# Shaping a minibinder against an AraC effector-binding domain

The starting design is a helical minibinder of 94 residues. Its target is an AraC effector-binding domain-containing protein from Pseudomonadota, possibly just one domain of it. Both the structures and the effects of mutations come from computation, with nothing measured by experiment.

Target sequence: MKPLIKQVTEFRVAGLAVRTKNCDEFDSSRAKIPALWGTLFATDALNSIPHQPSEPAVFGVYSGYESDASGEYDLTVGALVSAAGHEFSHVAICDGDYLVFEARGAMPAALIQTWGQVWAYFEQHPEQARCYKTDFEQYLGEQAVDVFIGIKKSA

Starting binder sequence: KDFFLYFFLNTIGRRILNFLFEIFKKKNPDSPAIIDIAKKVVEKIESLIYKKNGGDYDFDAAYKFADEFYELAKKLEDEPGEEAMKALDKFLER

Modelled complex:
Amino acid sequence: MKPLIKQVTEFRVAGLAVRTKNCDEFDSSRAKIPALWGTLFATDALNSIPHQPSEPAVFGVYSGYESDASGEYDLTVGALVSAAGHEFSHVAICDGDYLVFEARGAMPAALIQTWGQVWAYFEQHPEQARCYKTDFEQYLGEQAVDVFIGIKKSA
Amino acid sequence: KDFFLYFFLNTIGRRILNFLFEIFKKKNPDSPAIIDIAKKVVEKIESLIYKKNGGDYDFDAAYKFADEFYELAKKLEDEPGEEAMKALDKFLER
Repeated sequence: MKPLIKQVTEFRVAGLAVRTKNCDEFDSSRAKIPALWGTLFATDALNSIPHQPSEPAVFGVYSGYESDASGEYDLTVGALVSAAGHEFSHVAICDGDYLVFEARGAMPAALIQTWGQVWAYFEQHPEQARCYKTDFEQYLGEQAVDVFIGIKKSA
Repeated sequence: KDFFLYFFLNTIGRRILNFLFEIFKKKNPDSPAIIDIAKKVVEKIESLIYKKNGGDYDFDAAYKFADEFYELAKKLEDEPGEEAMKALDKFLER
């Protein structure tokens, strides 16, 4: 089954961010994710982020790629915002084409399955190049997450 | 109800999946098997977090398990893919 291509206009997410790589997060002395998520929810930071729309949504944004998925990158977790600010970390989702993979059902299993589909898709379609500028997860509900993978425009 | 744990488990699940694909990519991995292992690891982590006295989460137990899983997977990097997957499955049954 072929995922849909969607044109995304630049938008901004504000929240908490960490720079990491996948292998570091399994070392309890170097893991940054528990502190990030702990701070986000212990301080109720999502409700404190200014410039949110009336119907806020949570995003997980992967950006600042050193190379590809195996290198360092930034993870920003936060909310859509209409303006830059000094408080919170900010990231802009790059304008461009994205492949959209829909995760539906009980989490985390549905999200794990969907990321597996991302891996399988790009393995089976080597002609389709990822751009590694921004990728993101849009959290639509407890059992609904859309995964957007940035791709290069066809020539 | 517990949004911290929801997002934590989602993030950990994605990272475990990507880690497994990265270390086994040269073995032309069986994607369904990788996905199944990742799901089982996260289920075990969640189980260990809820294994608590006094109502607190036990993140120390979860991270100790994750460290052991990581070290085993790294040792299996050079093993045949089918044997590596069987060894990981057996570890998860403990």

The binder's first helix makes most of the contacts, running from target F41 and Y139, past W37 and W115, to F26 and W119. Its second helix lies against the target stretch from P108 to G116, and its third reaches target F26. Each candidate is compared with the parent, the best design so far.

## The first helix and its neighbour

The first candidate changes L to I at position 17, F to V at position 21 and I to Y at position 35. The old residues touch target I112, W115 and G116 (from 17), W119 (from 21), and Q113 and G116 (from 35). It is predicted to bind worse. I17 loses target W115, while Y35 hydrogen-bonds to the target G116 backbone but leaves Q113. Binder K39 also loses its hydrogen bond to Q113, so the bulky tyrosine may be unsettling the second helix.

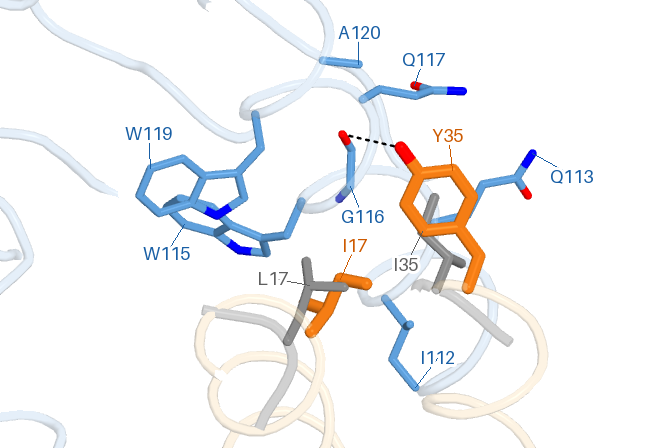
I to Y at 35 and L to I at 17 near target I112, W115 and G116, with old side chains gray, new ones orange and target residues blue. The close-ups each come from a single predicted structure, whose polar contacts are dashed; some don't hold up in repeat predictions, and the text doesn't count them.

Next come F to M at position 7 and R to L at position 15. F7 rests on target W37, F41, V58 and Y139, and R15 forms a salt bridge with target E25. The candidate is predicted to bind better and becomes the parent. M7 keeps W37 and Y139, L15 covers target N22, E25 and F26, and binder Y63 now reaches F26 too. Nonpolar cover for that ring may be worth more than a salt bridge, which must compete with water.

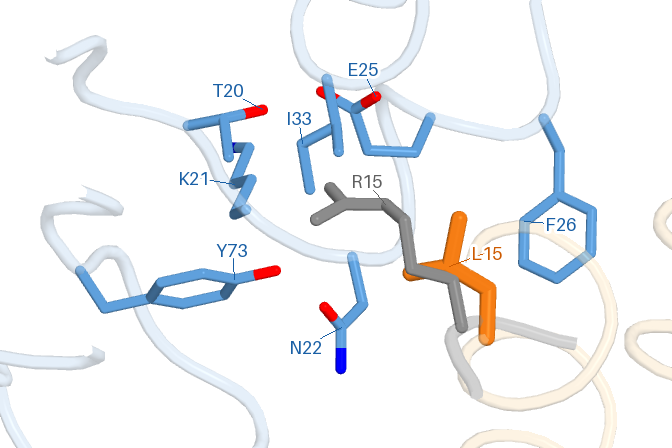
R to L at 15, with target N22, E25 and F26.

Another candidate has F to Y at position 3, Y to H at position 6 and K to V at position 39. F3 touches target W37 and F41. Y6 lies on target M107, Y139 and E142, hydrogen-bonding to the backbone of G141 and E142, and K39 hydrogen-bonds to target Q113. Predicted binding is far worse. The binder shifts: Y3 moves to Y139 and G141, H6 only grazes the target, and V39 cannot make the Q113 bond. Any of these losses could contribute.

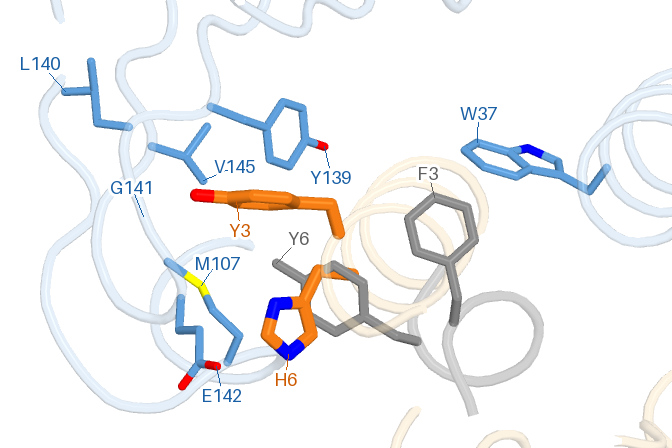
Y to H at 6 and F to Y at 3, with target W37, M107, Y139 and E142.

L to R at position 15 is paired with E to S at position 22, replacing residues that touch target N22, E25 and F26, and target W119, respectively. This pair is predicted to bind far worse. R15 meets target F26 and I33 without recovering its salt bridge, and S22 makes no lasting contact. Poorer packing at both sites is a likely cause.

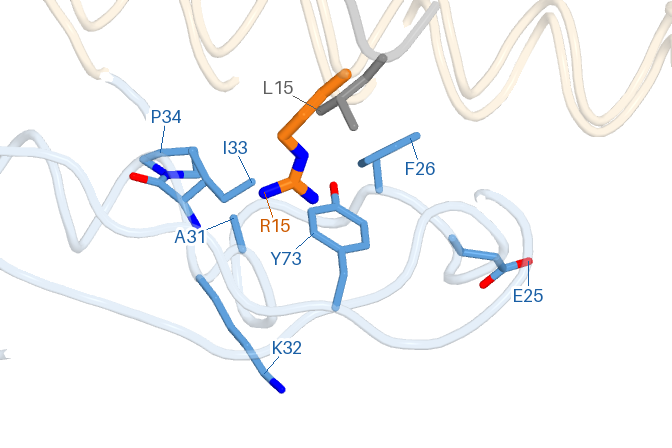
L to R at 15, with target E25, F26 and I33.

## The patches around target Y139, Q113 and F26

Y to F at position 6 removes the hydroxyl from the ring beside the target G141 and E142 backbone, while I to A at position 16 trims a residue touching target F26. The candidate is predicted to bind worse. F6 keeps the packing but loses the hydrogen bonds, and both A16 and binder Y63 lose F26. The hydroxyl, the cover over F26, or both may matter.

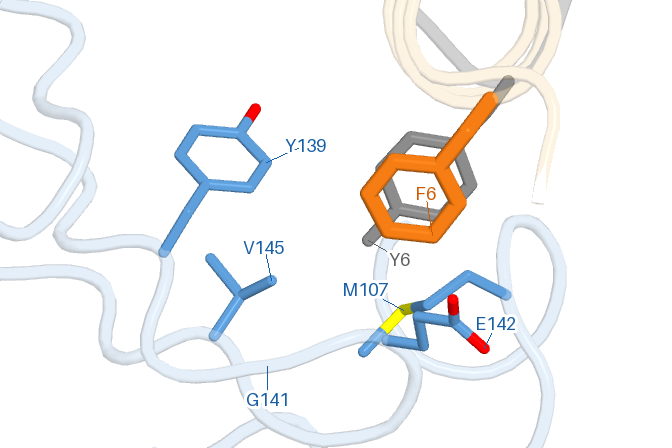
Y to F at 6, with target M107, Y139, G141 and E142.

On the second helix, I to M at position 35 comes with V to T at position 42. I35 touches target Q113 and G116, and V42 touches target P108 and I112. Predicted binding is about the same, so the parent stays. Both new residues keep those partners, probably because methionine is flexible and threonine resembles valine in shape.

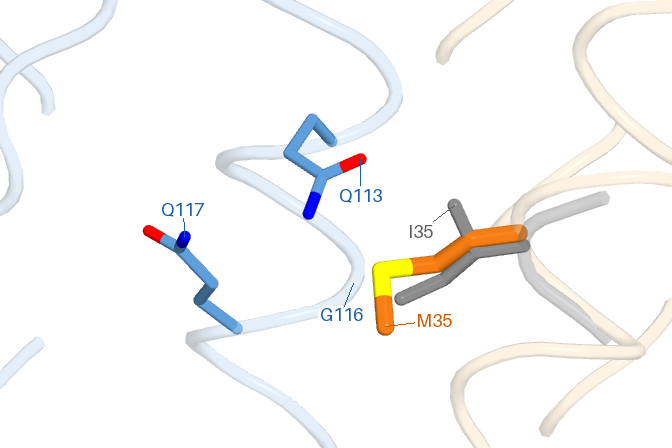
I to M at 35, with target Q113 and G116.

F to L at position 3 and M to F at position 7 replace residues that share target W37 and also touch F41 and Y139, respectively. The candidate is predicted to bind about as well as the parent. L3 keeps only F41, while F7 spans all three rings. This patch seems to accept different hydrophobic combinations, which suggests that the earlier gain owes more to L15 than to M7.

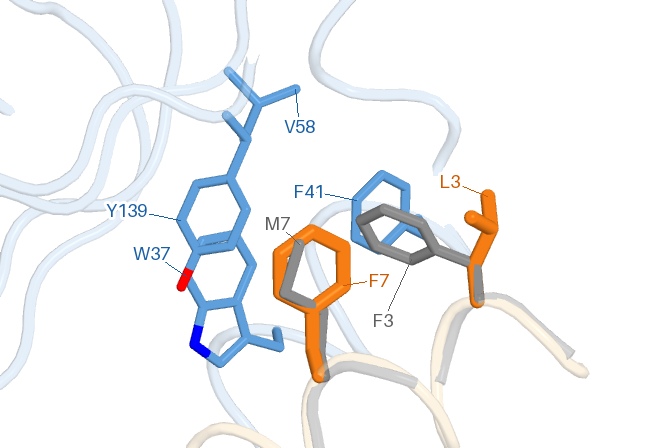
M to F at 7 and F to L at 3, with target W37, F41 and Y139.

F to L at position 3 returns, now with L to R at position 15. The old residues cover target W37 and F41, and target N22, E25 and F26. This time the design is predicted to bind worse. R15 leaves F26, touching target I33 and hydrogen-bonding to target T20 and the K21 backbone. Since L3 was tolerated alongside F7, arginine is the likelier cause: its polar contacts apparently do not replace leucine's packing.

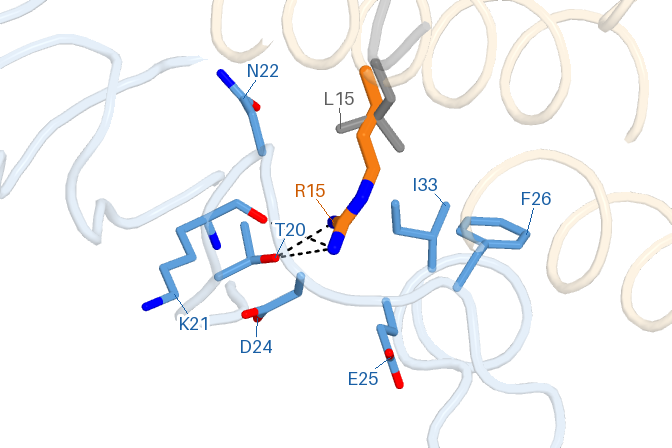
L to R at 15, with target T20, K21, F26 and I33.

The next mutations are Y to M at position 6, where the ring packs and hydrogen-bonds near target E142, and I to E at position 35, against target Q113 and G116. Together they are predicted to bind far worse. M6 loses target Y139 and the backbone bonds. E35 retains only G116, and binder K39 again loses its bond to Q113. Both the missing tyrosine and a charge at a packing site plausibly carry a cost.

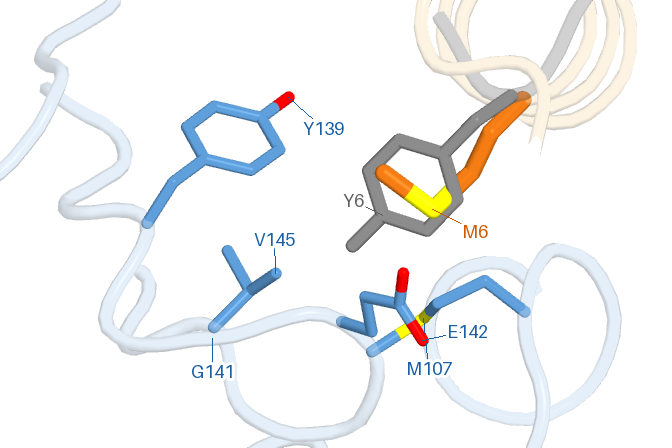
Y to M at 6, with target M107, Y139 and E142.

## The face toward target W115 and W119

L to I at position 15 accompanies L to V at position 17. L15 covers target N22, E25 and F26, and L17 meets target I112, W115 and G116. The prediction is essentially unchanged, and neither mutation is kept. I15 adds target I33, while V17 holds only I112. Both sites seem to tolerate another branched aliphatic side chain.

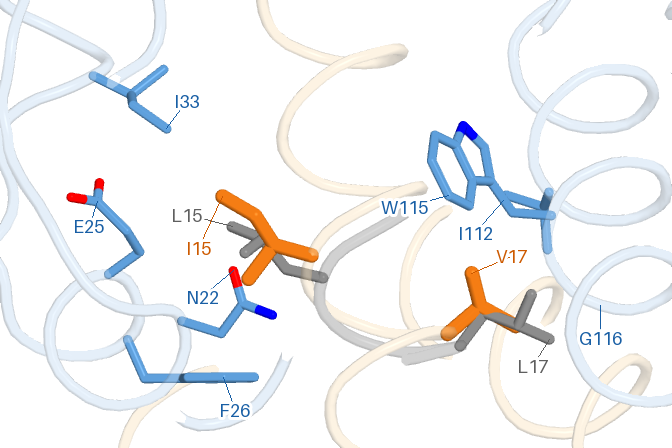
L to I at 15 and L to V at 17, with target F26, I33, I112 and W115.

L to V at position 17 now joins F to L at position 4 and F to L at position 19. L17 sits as before, F4 touches target P34 and G38, and F19 touches target F26. This candidate is predicted to bind better, and all three mutations pass into the new parent. V17 meets I112 and W115, L19 keeps F26, and L4 only brushes its partners. The contacts do not explain the gain, and no single mutation can be credited.

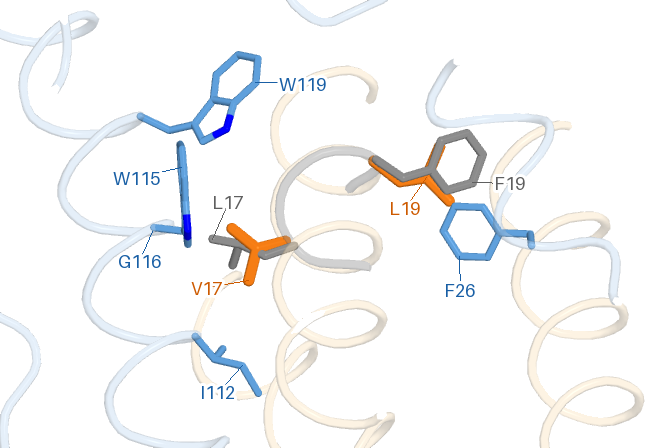
L to V at 17 and F to L at 19, with target F26, I112 and W115.

The following candidate carries F to L at position 3, N to Y at position 18 and I to V at position 35. F3 touches target W37 and F41, N18 hydrogen-bonds to target W119, and I35 touches target Q113 and G116. It is predicted to bind much like the parent, which stays. L3 and V35 each lose a partner, and Y18 trades the hydrogen bond for packing on target N22, A69 and W119. Gains and losses may cancel.

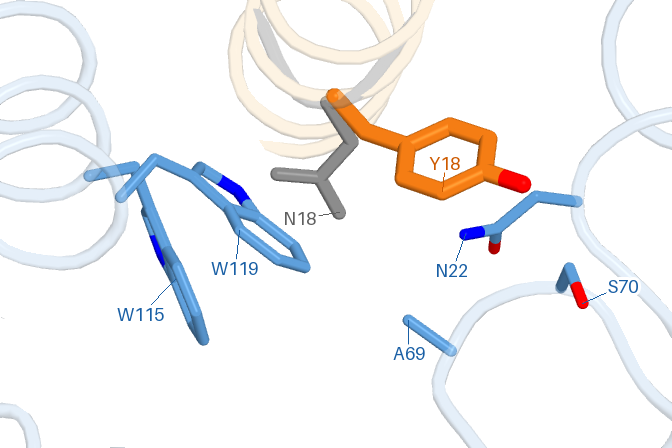
N to Y at 18, with target N22, A69 and W119.

## The middle of the first helix and the third helix

R to F at position 14 is combined with N to Y at position 18 and Y to N at position 63. R14 rests on target W115 and hydrogen-bonds to target Y62 and Y73. N18 bonds to target W119, and Y63 covers target F26, D27, S28 and A31. The result is predicted to bind far worse. F14 still packs but loses both bonds, N63 falls out of contact, and Y18 spreads onto F26. Because Y18 was tolerated before, positions 14 and 63 are the likelier causes.

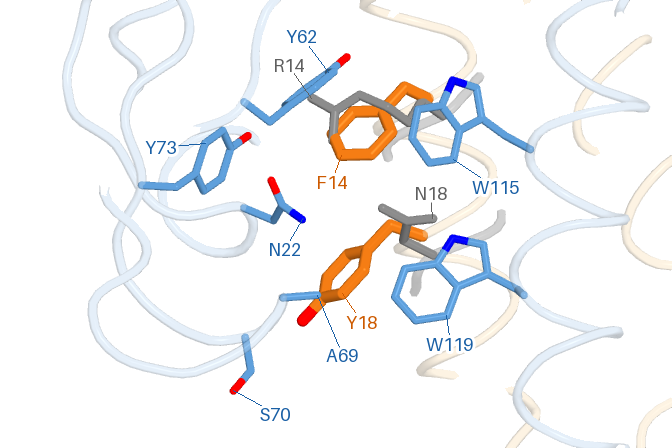
R to F at 14 and N to Y at 18, with target Y62, Y73, W115 and W119.

Then come Y to N at position 6, N to L at position 10 and Y to Q at position 63. Y6 lies on target M107, Y139 and E142, N10 on target L111, and Y63 on the target F26 patch. Predicted binding is much worse. N6 loses steady contact, and Q63 leaves F26, though it hydrogen-bonds to the target E25 backbone. L10 adds target M107, P108 and Y139, apparently too little to offset two lost tyrosines.

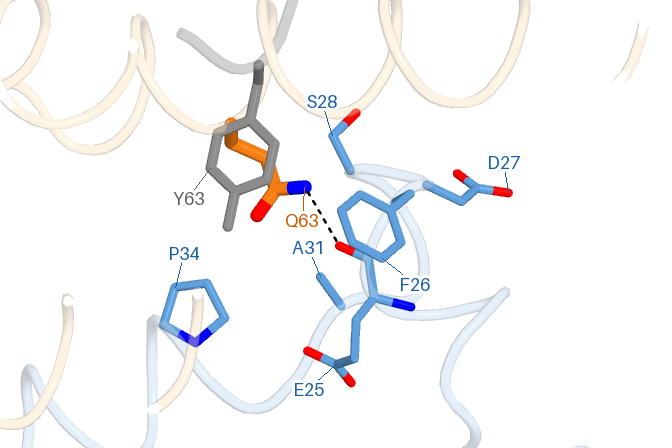
Y to Q at 63, with target E25, F26 and S28.

T to Y at position 11, R to S at position 14 and F to M at position 21 replace residues touching target I33, target Y62, Y73 and W115, and target G116 and W119, respectively. The candidate is predicted to bind far worse. Y11 adds target L75, and M21 keeps only W119. S14 hydrogen-bonds to target W115 and E137 but leaves both tyrosines. Losing arginine's reach is a plausible cause, though the other mutations may share the cost.

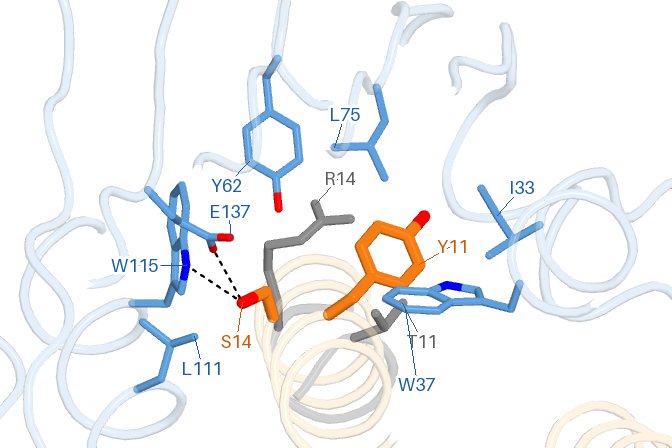
R to S at 14 and T to Y at 11, with target I33, Y62, W115 and E137.

## What the target wants

The best design carries L4, M7, L15, V17 and L19. It is predicted to bind far better than the start, with a confidently modelled interface.

Final binder sequence: KDFLLYMFLNTIGRLIVNLLFEIFKKKNPDSPAIIDIAKKVVEKIESLIYKKNGGDYDFDAAYKFADEFYELAKKLEDEPGEEAMKALDKFLER

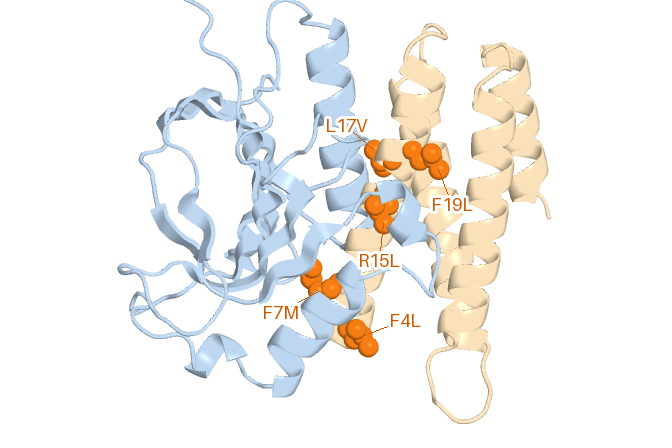
The final complex, with the target pale blue, the binder pale orange and side chains changed from the start as orange spheres.

The predictions favor a largely hydrophobic first helix with a few well-placed polar groups. Binder Y6 offers both a ring for target Y139 and a hydroxyl for the E142 backbone, while binder R14 reaches target Y62 and Y73. Every candidate replacing either is predicted to bind worse, although always with other mutations present.

Around target F26, the predictions favor leucine or isoleucine at binder position 15, supported by I16, L19 and Y63. Hydrophobic residues suit binder positions 3 and 7 near target W37 and F41, and valine suffices at 17. On the second helix, isoleucine, methionine or valine fits position 35, beside the hydrogen bond from binder K39 to target Q113.

The same predictions argue against arginine at binder position 15, tyrosine or glutamate at 35, and smaller polar residues at 6, 14 or 63. Here, a new hydrogen bond is no guarantee of better predicted binding when it comes at the expense of packing.